Client: I have a minibinder against a hemerythrin domain-containing protein from Leeia.

The target sequence, which may be one domain of the protein, is: MSTLAKMHTEDHFACERHLQALIIAADTKQTTDCLRSLDSFRDEFLAHLAMEENSIFNRIVEAMPNTESTIKKLRKAHDEMRVTLDNIAKKMVLQDFANLAELSRDLQRSLQDHANDEEKLFIAVGEVIASHSH

The starting design is: MSEKAEEIERFIDFTSRNAEILVKNGFDEEPLEKVRKYIEDLIENGNLSEEDKQIVEKKLEELIEKIEGLL

Computed backbone of the complex, before any changes:
């Protein structure tokens, strides 16, 4: 579990770097930098969400069925962040830099809050799974 | 291809990759017309060779057809 928590933290650092680069590029109206930062963020972020949804979350619920409501909330947060990301892409295409930056900052806050919720869960699960390790 | 032509192409490619997402999020005829005019202005002001201009204009036409087909 400490390996899972460490990997989770490293993935969020990578996503945060790209999102911060996007915010800076949008604030300075640098179209090419926005495009590159947004593509890099999407690639990293969506891969991270998919790995959690298709593997980690399923394994947690199977091992600890009482986590099901918490996992549903985390999945809902994923869906909401995807909607924000879709709107970010729309603002990019329309060169609406002010709203691009605003939505990107909103996503940054949501990601930070979400990462904190996931970290608490992964630590609690790690303690249980370690006590039952094969 | 010139650096300016490559930048225009990059914007067109980004828009094309996101076409389905855009339409799902309310991208219709009006915002599509705005994007078309933006790209046309980039081409007009980009001092492109005739060869580069033809390339990016063809990509713009393909982008418009793709998005219109999704509406």
């Amino acid at each position: 579990m400490s390996t899972l928590a460490k990997m989770h933290t490293e993935d969020h650092f990578a996503c945060e770097r790209h999102l911060q680069a996007l915010i800076i590029a949008a604030d300075t109206k640098q179209t090419t930098d926005c495009l590159r930062s947004l593509d890099s963020f999407r690639d990293e972020f969506l891969a991270h969400l998919a790995m959690e949804e298709n593997s980690i979350f399923n394994r947690i619920v199977e091992a600890m069925p009482n986590t099901e409501s918490t996992i549903k909330k985390l999945r809902k947060a994923h869906d909401e962040m995807r909607v924000t990301l879709d709107n970010i892409a729309k603002k990019m295409v329309l060169q609406d830099f002010a709203n691009l930056a605003e939505l990107s900052r909103d996503l940054q806050r949501s990601l930070q809050d979400h990462a904190n919720d996931e970290e608490k869960l992964f630590i609690a699960v790690g303690e249980v799974i370690a006590s039952h390790s094969h | 291809m010139s650096e300016k032509a490559e930048e225009i192409e990059r914007f067109i490619d980004f828009t094309s990759r996101n076409a389905e997402i855009l339409v799902k999020n309310g991208f219709d005829e009006e915002p599509l017309e705005k994007v078309r005019k933006y790209i046309e202005d980039l081409i007009e002001n980009g001092n492109l060779s005739e060869e580069d201009k033809q390339i990016v204009e063809k990509k713009l036409e393909e982008l418009i057809e793709k998005i219109e087909g999704l509406l």

How does it sit?

Consultant: All the structures and outcomes we discuss come from computation, not measurement. The binder lays its first helix across two target helices. Binder Phe14 nestles among target Leu35, Leu38, Asp39, Met92 and Val93, while binder Phe11, Thr15, Leu22 and Phe27 also gather around target Val93. Binder Arg17 forms a salt bridge with target Asp39, and binder Arg10 lies near the like-charged target Arg36. From the second helix, binder Tyr38 rests on target Gln95.

Client: Taking the best design so far as the parent sequence each time, what does T15A/F27I do?

Consultant: It ranks worse. Ala15 still touches target Val93, and binder Tyr38 gains a hydrogen bond to target Gln95. But in the loop, Ile27 loses the phenylalanine's hold on target Val93 and Leu94, which may be the cost.

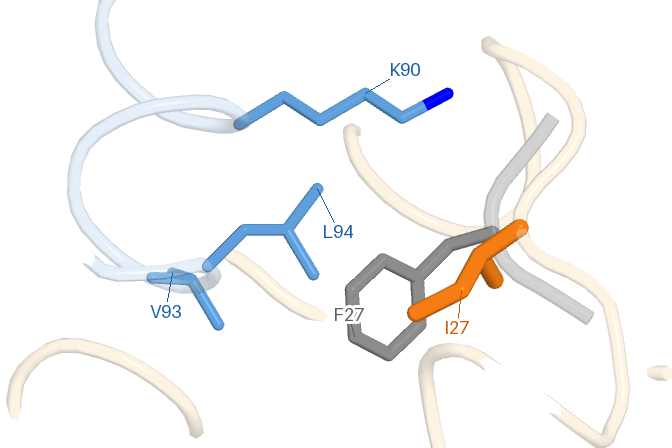
F27I beside target Lys90, Val93 and Leu94, with the old side chain gray, the new one orange and target residues blue. In every panel, a dashed line is a polar contact in that particular model; a bond that most other predictions lack is treated as absent in the text.

Client: And R17A/Y38G?

Consultant: Predicted affinity decreases sharply. Ala17 cannot make the salt bridge to target Asp39, and Gly38 hardly reaches target Gln95. Glycine also tends to loosen a helix, so either mutation could be responsible.

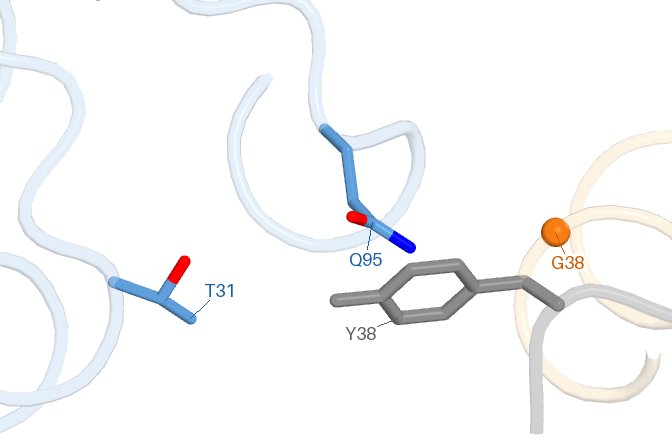
Y38G with target Thr31 and Gln95.

Client: What about R10E/F14I?

Consultant: This candidate ranks far worse, and its placement is too uncertain to read contacts from. Glu10 might complement target Arg36, but it would also bring negative charge near target Asp39. Isoleucine probably cannot fill the hydrophobic site that binder Phe14 occupies.

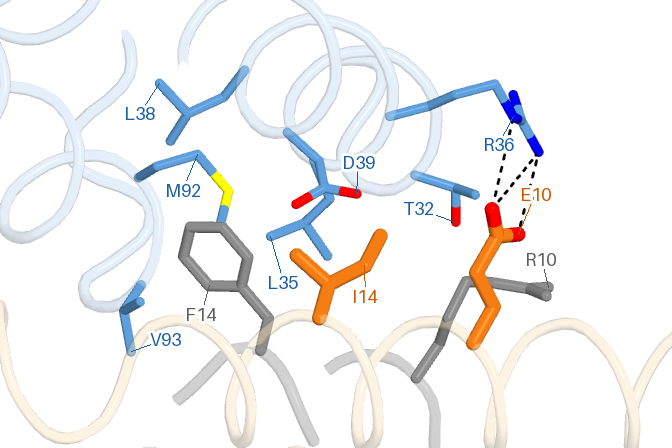
R10E/F14I with target Leu35, Arg36, Asp39, Met92 and Val93.

Client: How does T15A/P31Q fare?

Consultant: Predicted affinity increases, and this becomes the parent sequence. In the second helix, Gln31 settles against target Leu94, which proline only grazed. Ala15 stays on target Val93, binder Tyr38 hydrogen-bonds to target Gln95, and binder Arg10 no longer sits close to target Arg36. Both new residues favor helices, which may help, though their contributions can't be separated.

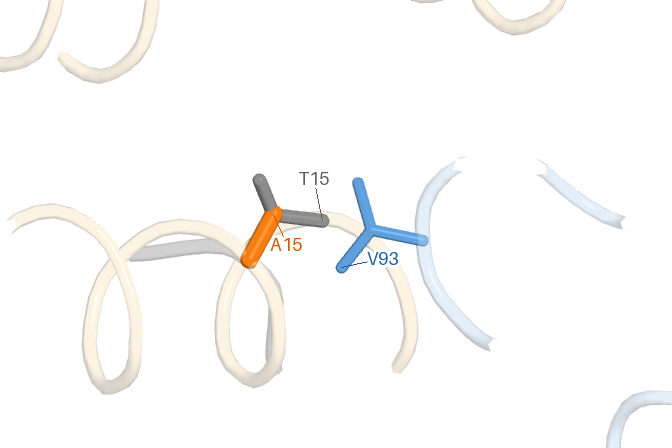
T15A next to target Val93.

Client: What happens with R17N/Q31E?

Consultant: It ranks much worse, with no dependable docking. Asparagine lacks the charge for a salt bridge to target Asp39, and Glu31 would put a charge beside hydrophobic target Leu94. Both candidates lacking binder Arg17 have lost heavily, though each has a second mutation.

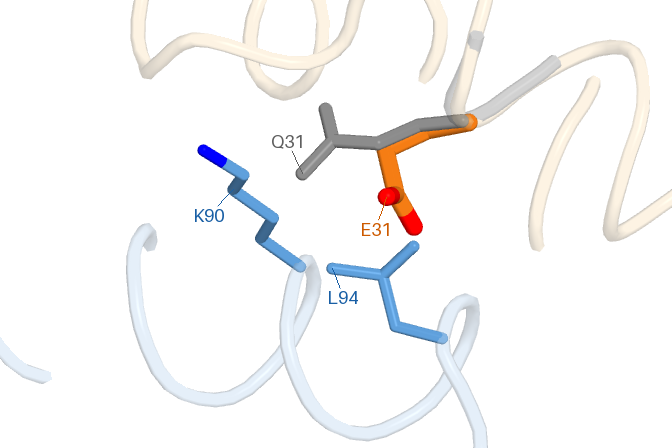
Q31E, laid onto the earlier design's pose, with target Lys90 and Leu94.

Client: And F14A/F27Y?

Consultant: There is a large decrease in predicted affinity, and the binding mode is unresolved. Alanine would leave a gap where Phe14 spans both target helices, from Leu35 to Ala89 and Val93. That seems more disruptive than adding a hydroxyl to the ring at binder position 27.

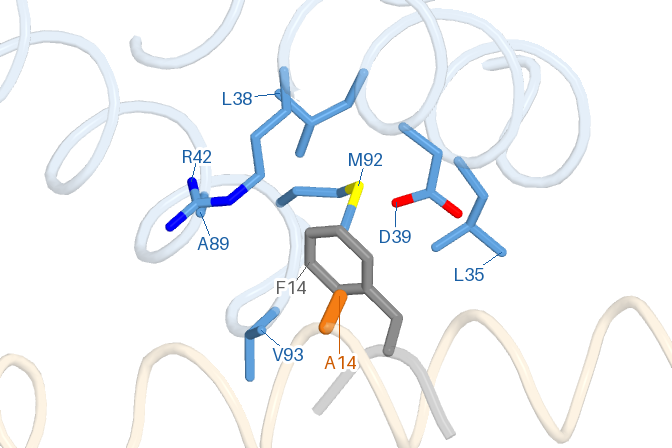
F14A with target Leu35, Leu38, Ala89, Met92 and Val93.

Client: What does A15F/Y38S give?

Consultant: A far worse ranking, without a trustworthy arrangement of the complex. Binder Ala15 sits directly against target Val93, so a phenyl ring may not fit. Ser38 is probably too short to replace the tyrosine's packing and hydrogen bond with target Gln95.

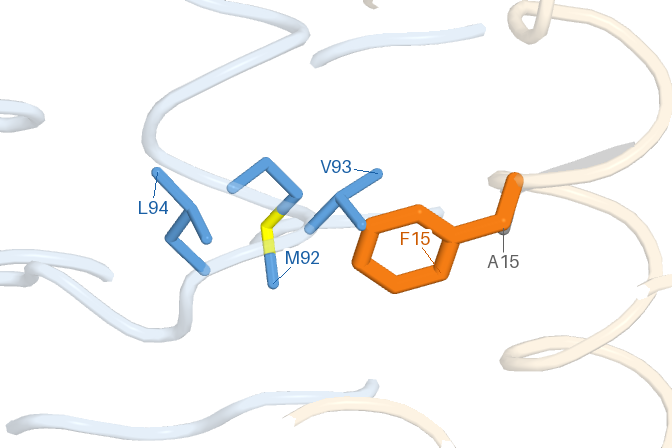
A15F, laid onto the earlier design's pose, with target Met92, Val93 and Leu94.

Client: How about R10Y/F27I?

Consultant: This ranks better and takes over as the parent sequence. Arg10 only brushed target Thr32 and Leu35. Tyr10 lies against target Leu35 and Arg36, and hydrogen-bonds to the Leu35 backbone and to Asp39. A neutral ring with a hydroxyl suits that mix of greasy and charged surface. Ile27 gives up packing on target Val93 and Leu94, so the tyrosine is the likelier source of the gain.

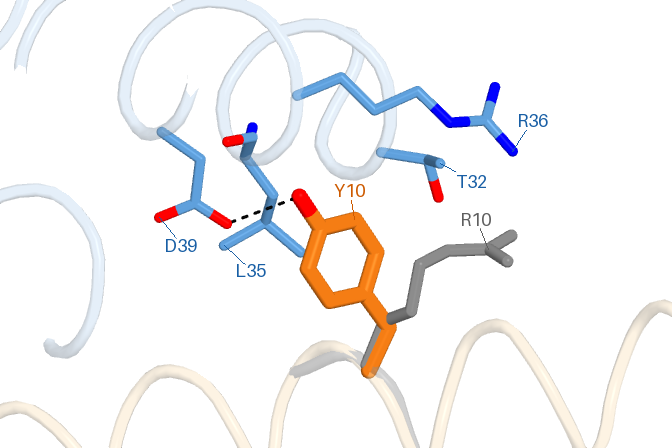
R10Y with target Thr32, Leu35, Arg36 and Asp39.

Client: What comes of Y10R/V35L?

Consultant: Predicted affinity decreases steeply. Arg10 loses the tyrosine's packing and hydrogen bonds, and binder Phe14 slips off target Ala89. In the binder's second helix, Leu35 touches target Val93 as valine did, though its extra bulk could add to the loss.

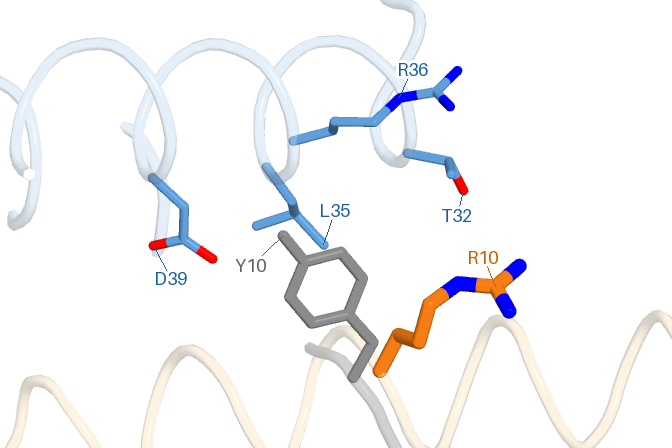
Y10R with target Thr32, Leu35, Arg36 and Asp39.

Client: And I27F/V56L?

Consultant: The ranking is about the same, so the parent sequence stays. Phe27 lies against target Lys90, Val93 and Leu94, where isoleucine made only glancing contact, and position 56 in the binder's third helix has no lasting contact either way. The extra packing brings no evident benefit here, so position 27 appears not to be decisive.

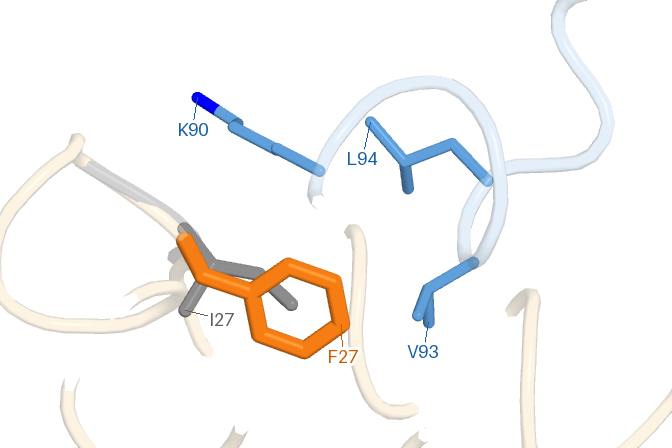
I27F with target Lys90, Val93 and Leu94.

Client: What is the result for F11Y/I27N?

Consultant: It ranks worse. Tyr11 adds hydrogen bonds to target Gln95 and the Val93 backbone, but leaves target Thr31, and Asn27 makes no stable contact. Binder Leu22 and Asn25 both let go of target Lys90, and binder Val35 leaves target Val93. The new hydrogen bonds seem not to repay those losses.

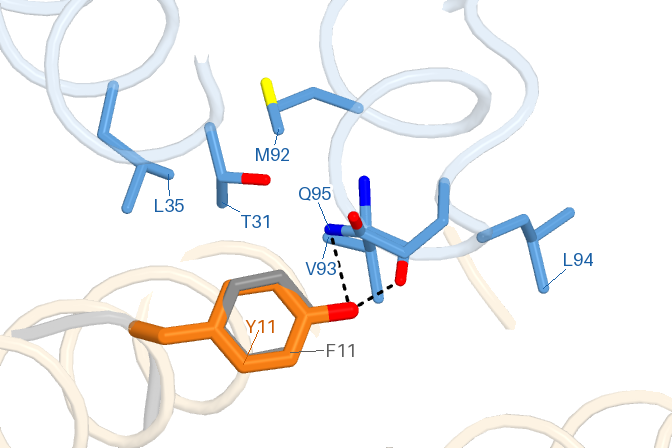
F11Y with target Thr31, Leu35, Val93 and Gln95.

Client: What about A15S/Q31N?

Consultant: Predicted affinity is essentially unchanged, and the candidate is not kept. Ser15 still meets target Val93 and Asn31 still meets target Leu94, although binder Phe14 loses target Ala89. A small residue and a neutral amide appear to serve as well as their predecessors.

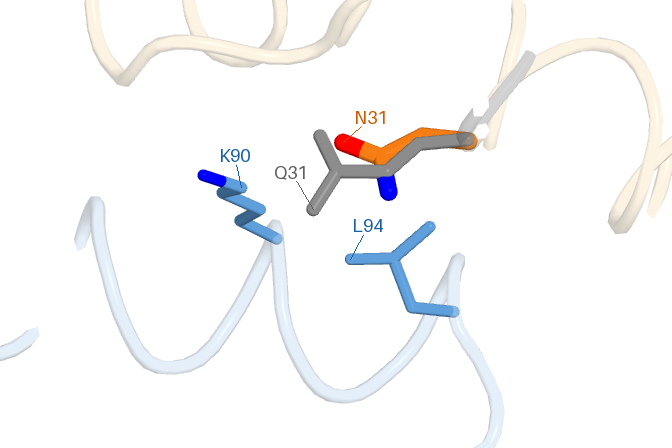
Q31N with target Lys90 and Leu94.

Client: And F11M/A15V?

Consultant: Here predicted affinity decreases. Phe11 reached target Thr31, Leu35, Val93 and Gln95, whereas Met11 keeps only Leu35. Val15 remains on target Val93, but binder Tyr10 loses its hydrogen bond to the target backbone and binder Phe14 leaves target Ala89. A flexible chain probably bridges the helices less well than a ring, and the branched valine may crowd its spot.

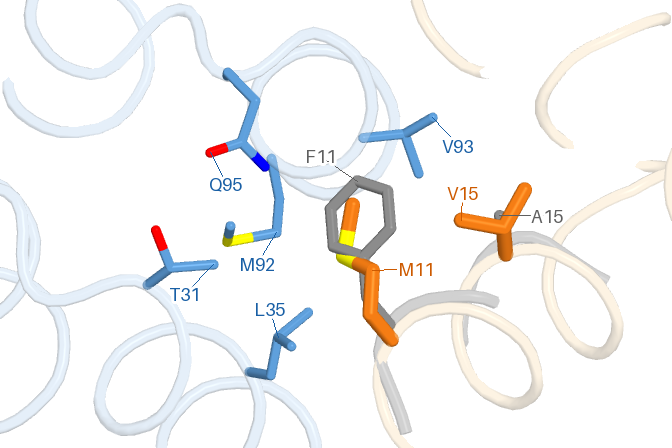
F11M/A15V with target Thr31, Leu35, Val93 and Gln95.

Client: How does F14M/L22Y do?

Consultant: It ranks worse. Of the site that Phe14 filled, Met14 retains only target Leu35, and binder Asn18 loses its hydrogen bond to target Arg42. Tyr22 adds target Ala89 to the leucine's contacts, and binder Gln31 bonds to target Lys90, but these gains apparently fail to offset a poorly filled center.

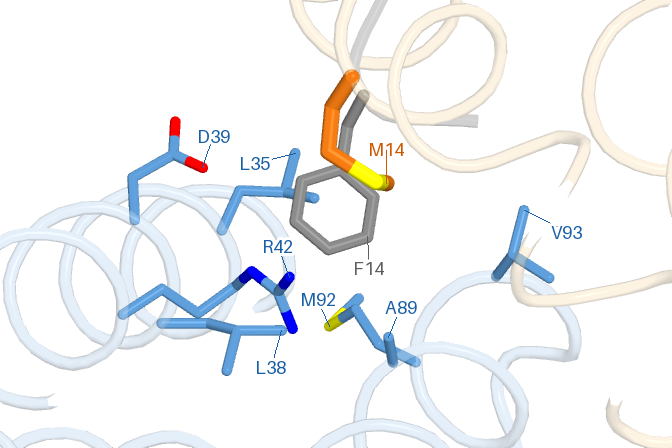
F14M with target Leu35, Leu38, Asp39, Met92 and Val93.

Client: What does E7Q/Y10R do?

Consultant: Predicted affinity decreases. Binder position 7 merely skims target Thr32 as either residue, while Arg10 forfeits the tyrosine's contacts with target Arg36 and Asp39 and its bond to the Leu35 backbone. With so little changing at position 7, this strengthens the case for Tyr10.

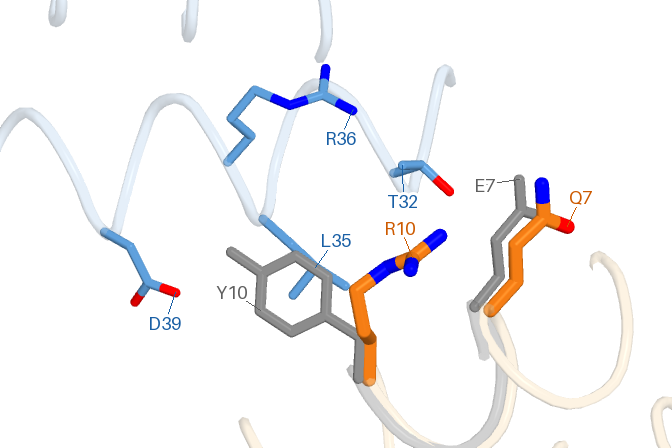
E7Q/Y10R with target Thr32, Leu35, Arg36 and Asp39.

Client: And Y38R/N47G?

Consultant: It ranks level with the parent sequence, which stays in place. Arg38 trades the tyrosine's contacts with target Gln95 for a hydrogen bond to the backbone of target Leu94, and binder Val35 now reaches Leu94 too. Binder loop position 47 makes no persistent contact. A long hydrogen-bond donor seems able to stand in for tyrosine.

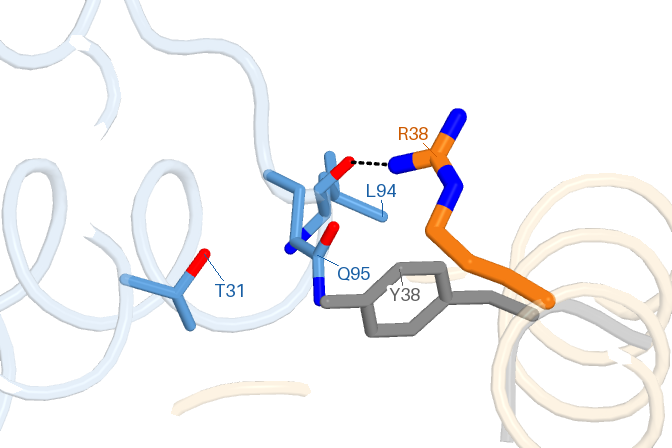
Y38R with target Thr31, Leu94 and Gln95.

Client: What about F14R/N25H?

Consultant: The ranking is far worse, and no reliable pose emerges. Arginine would push a charge into the largely hydrophobic site of Phe14, which is usually costly. His25 replaces an asparagine with a backbone hydrogen bond to target Lys90 and may share the blame.

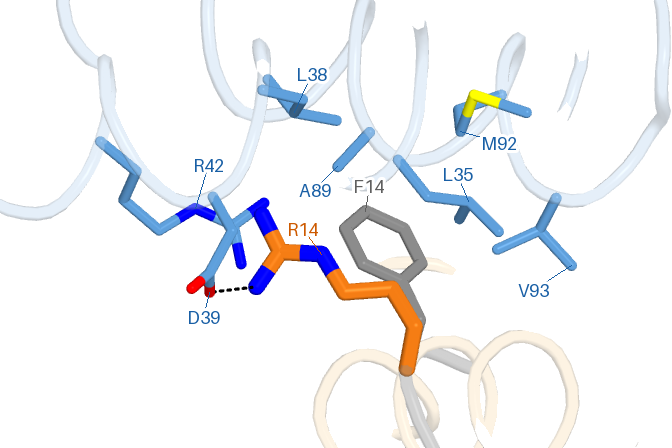
F14R with target Leu35, Leu38, Asp39, Met92 and Val93.

Client: How does L22H/N25H fare?

Consultant: Predicted affinity decreases greatly. Yet His22 keeps the leucine's contacts with target Lys90 and Val93 and adds Ala89, while His25 keeps the backbone bond to Lys90 and gains hydrogen bonds to target Asp86 and Asn87. The contacts don't explain the loss, although burying a polar ring against Val93 might be unfavorable.

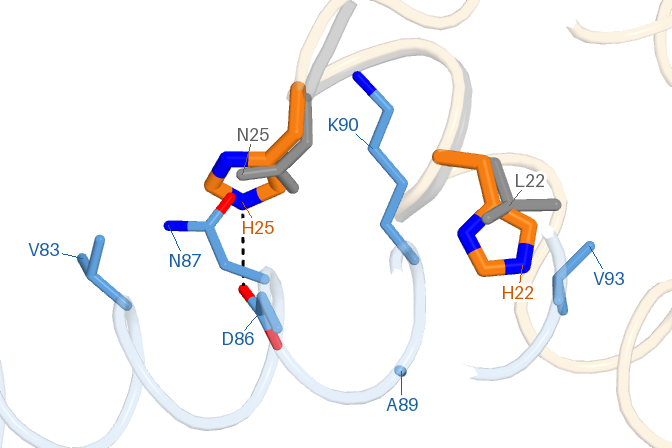
L22H/N25H with target Asp86, Asn87, Ala89, Lys90 and Val93.

Client: And L22Q/Y38F?

Consultant: This ranks much worse. Gln22 stays on target Lys90 and Val93 and bonds to the Ala89 backbone, but it puts a polar group where leucine offered a hydrophobic one. Phe38 still rests on target Gln95 without the hydrogen bond. Either change could matter.

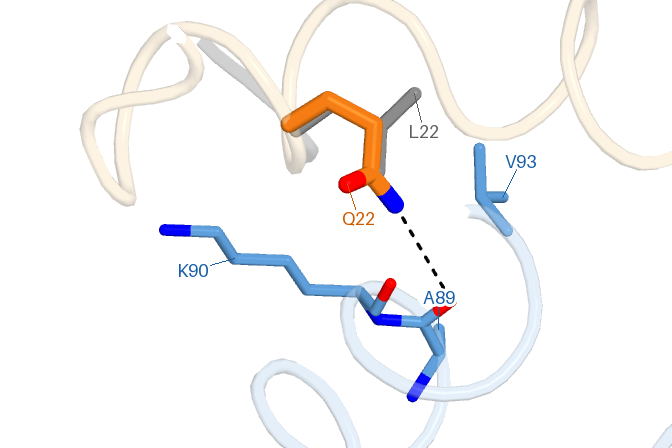
L22Q with target Ala89, Lys90 and Val93.

Client: Which design is best overall?

Consultant: The one carrying R10Y/T15A/F27I/P31Q. It ranks far better than the starting design, and its modelled interface is confident.

Its sequence is: MSEKAEEIEYFIDFASRNAEILVKNGIDEEQLEKVRKYIEDLIENGNLSEEDKQIVEKKLEELIEKIEGLL

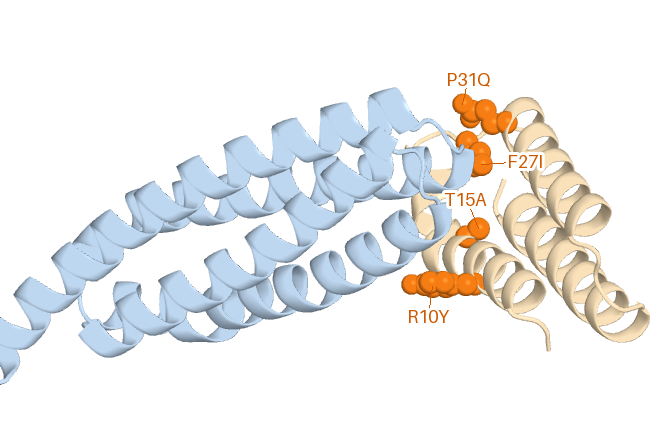
The final complex, with the target pale blue, the binder pale orange and side chains that differ from the start as orange spheres.

Client: So what does this target want from a binder?

Consultant: The predictions favor aromatic rings on the binder's first helix, covering the hydrophobic surface around target Leu35, Met92 and Val93. Phe14 fills the center, Phe11 bridges the target helices, and Tyr10 packs on target Leu35 and Arg36 while bonding to Asp39. Against target Val93, they favor a small residue at binder position 15, alanine or serine, and leucine at 22.

Around that core, they favor binder Arg17 paired with target Asp39, a neutral amide at binder position 31 beside target Leu94, and a long hydrogen-bond donor at 38, tyrosine or arginine. Binder Asn18 and Asn25 supply further hydrogen bonds, and position 27 can take phenylalanine or isoleucine in the best design.

Since the mutations come in pairs, these assignments are inferences. Still, the predictions argue against replacing either central phenylalanine, returning to arginine at binder position 10, adding bulk at 15, shortening 17 or 38, or putting polar residues at 22. Extra hydrogen bonds do not rescue candidates that disturb the hydrophobic core.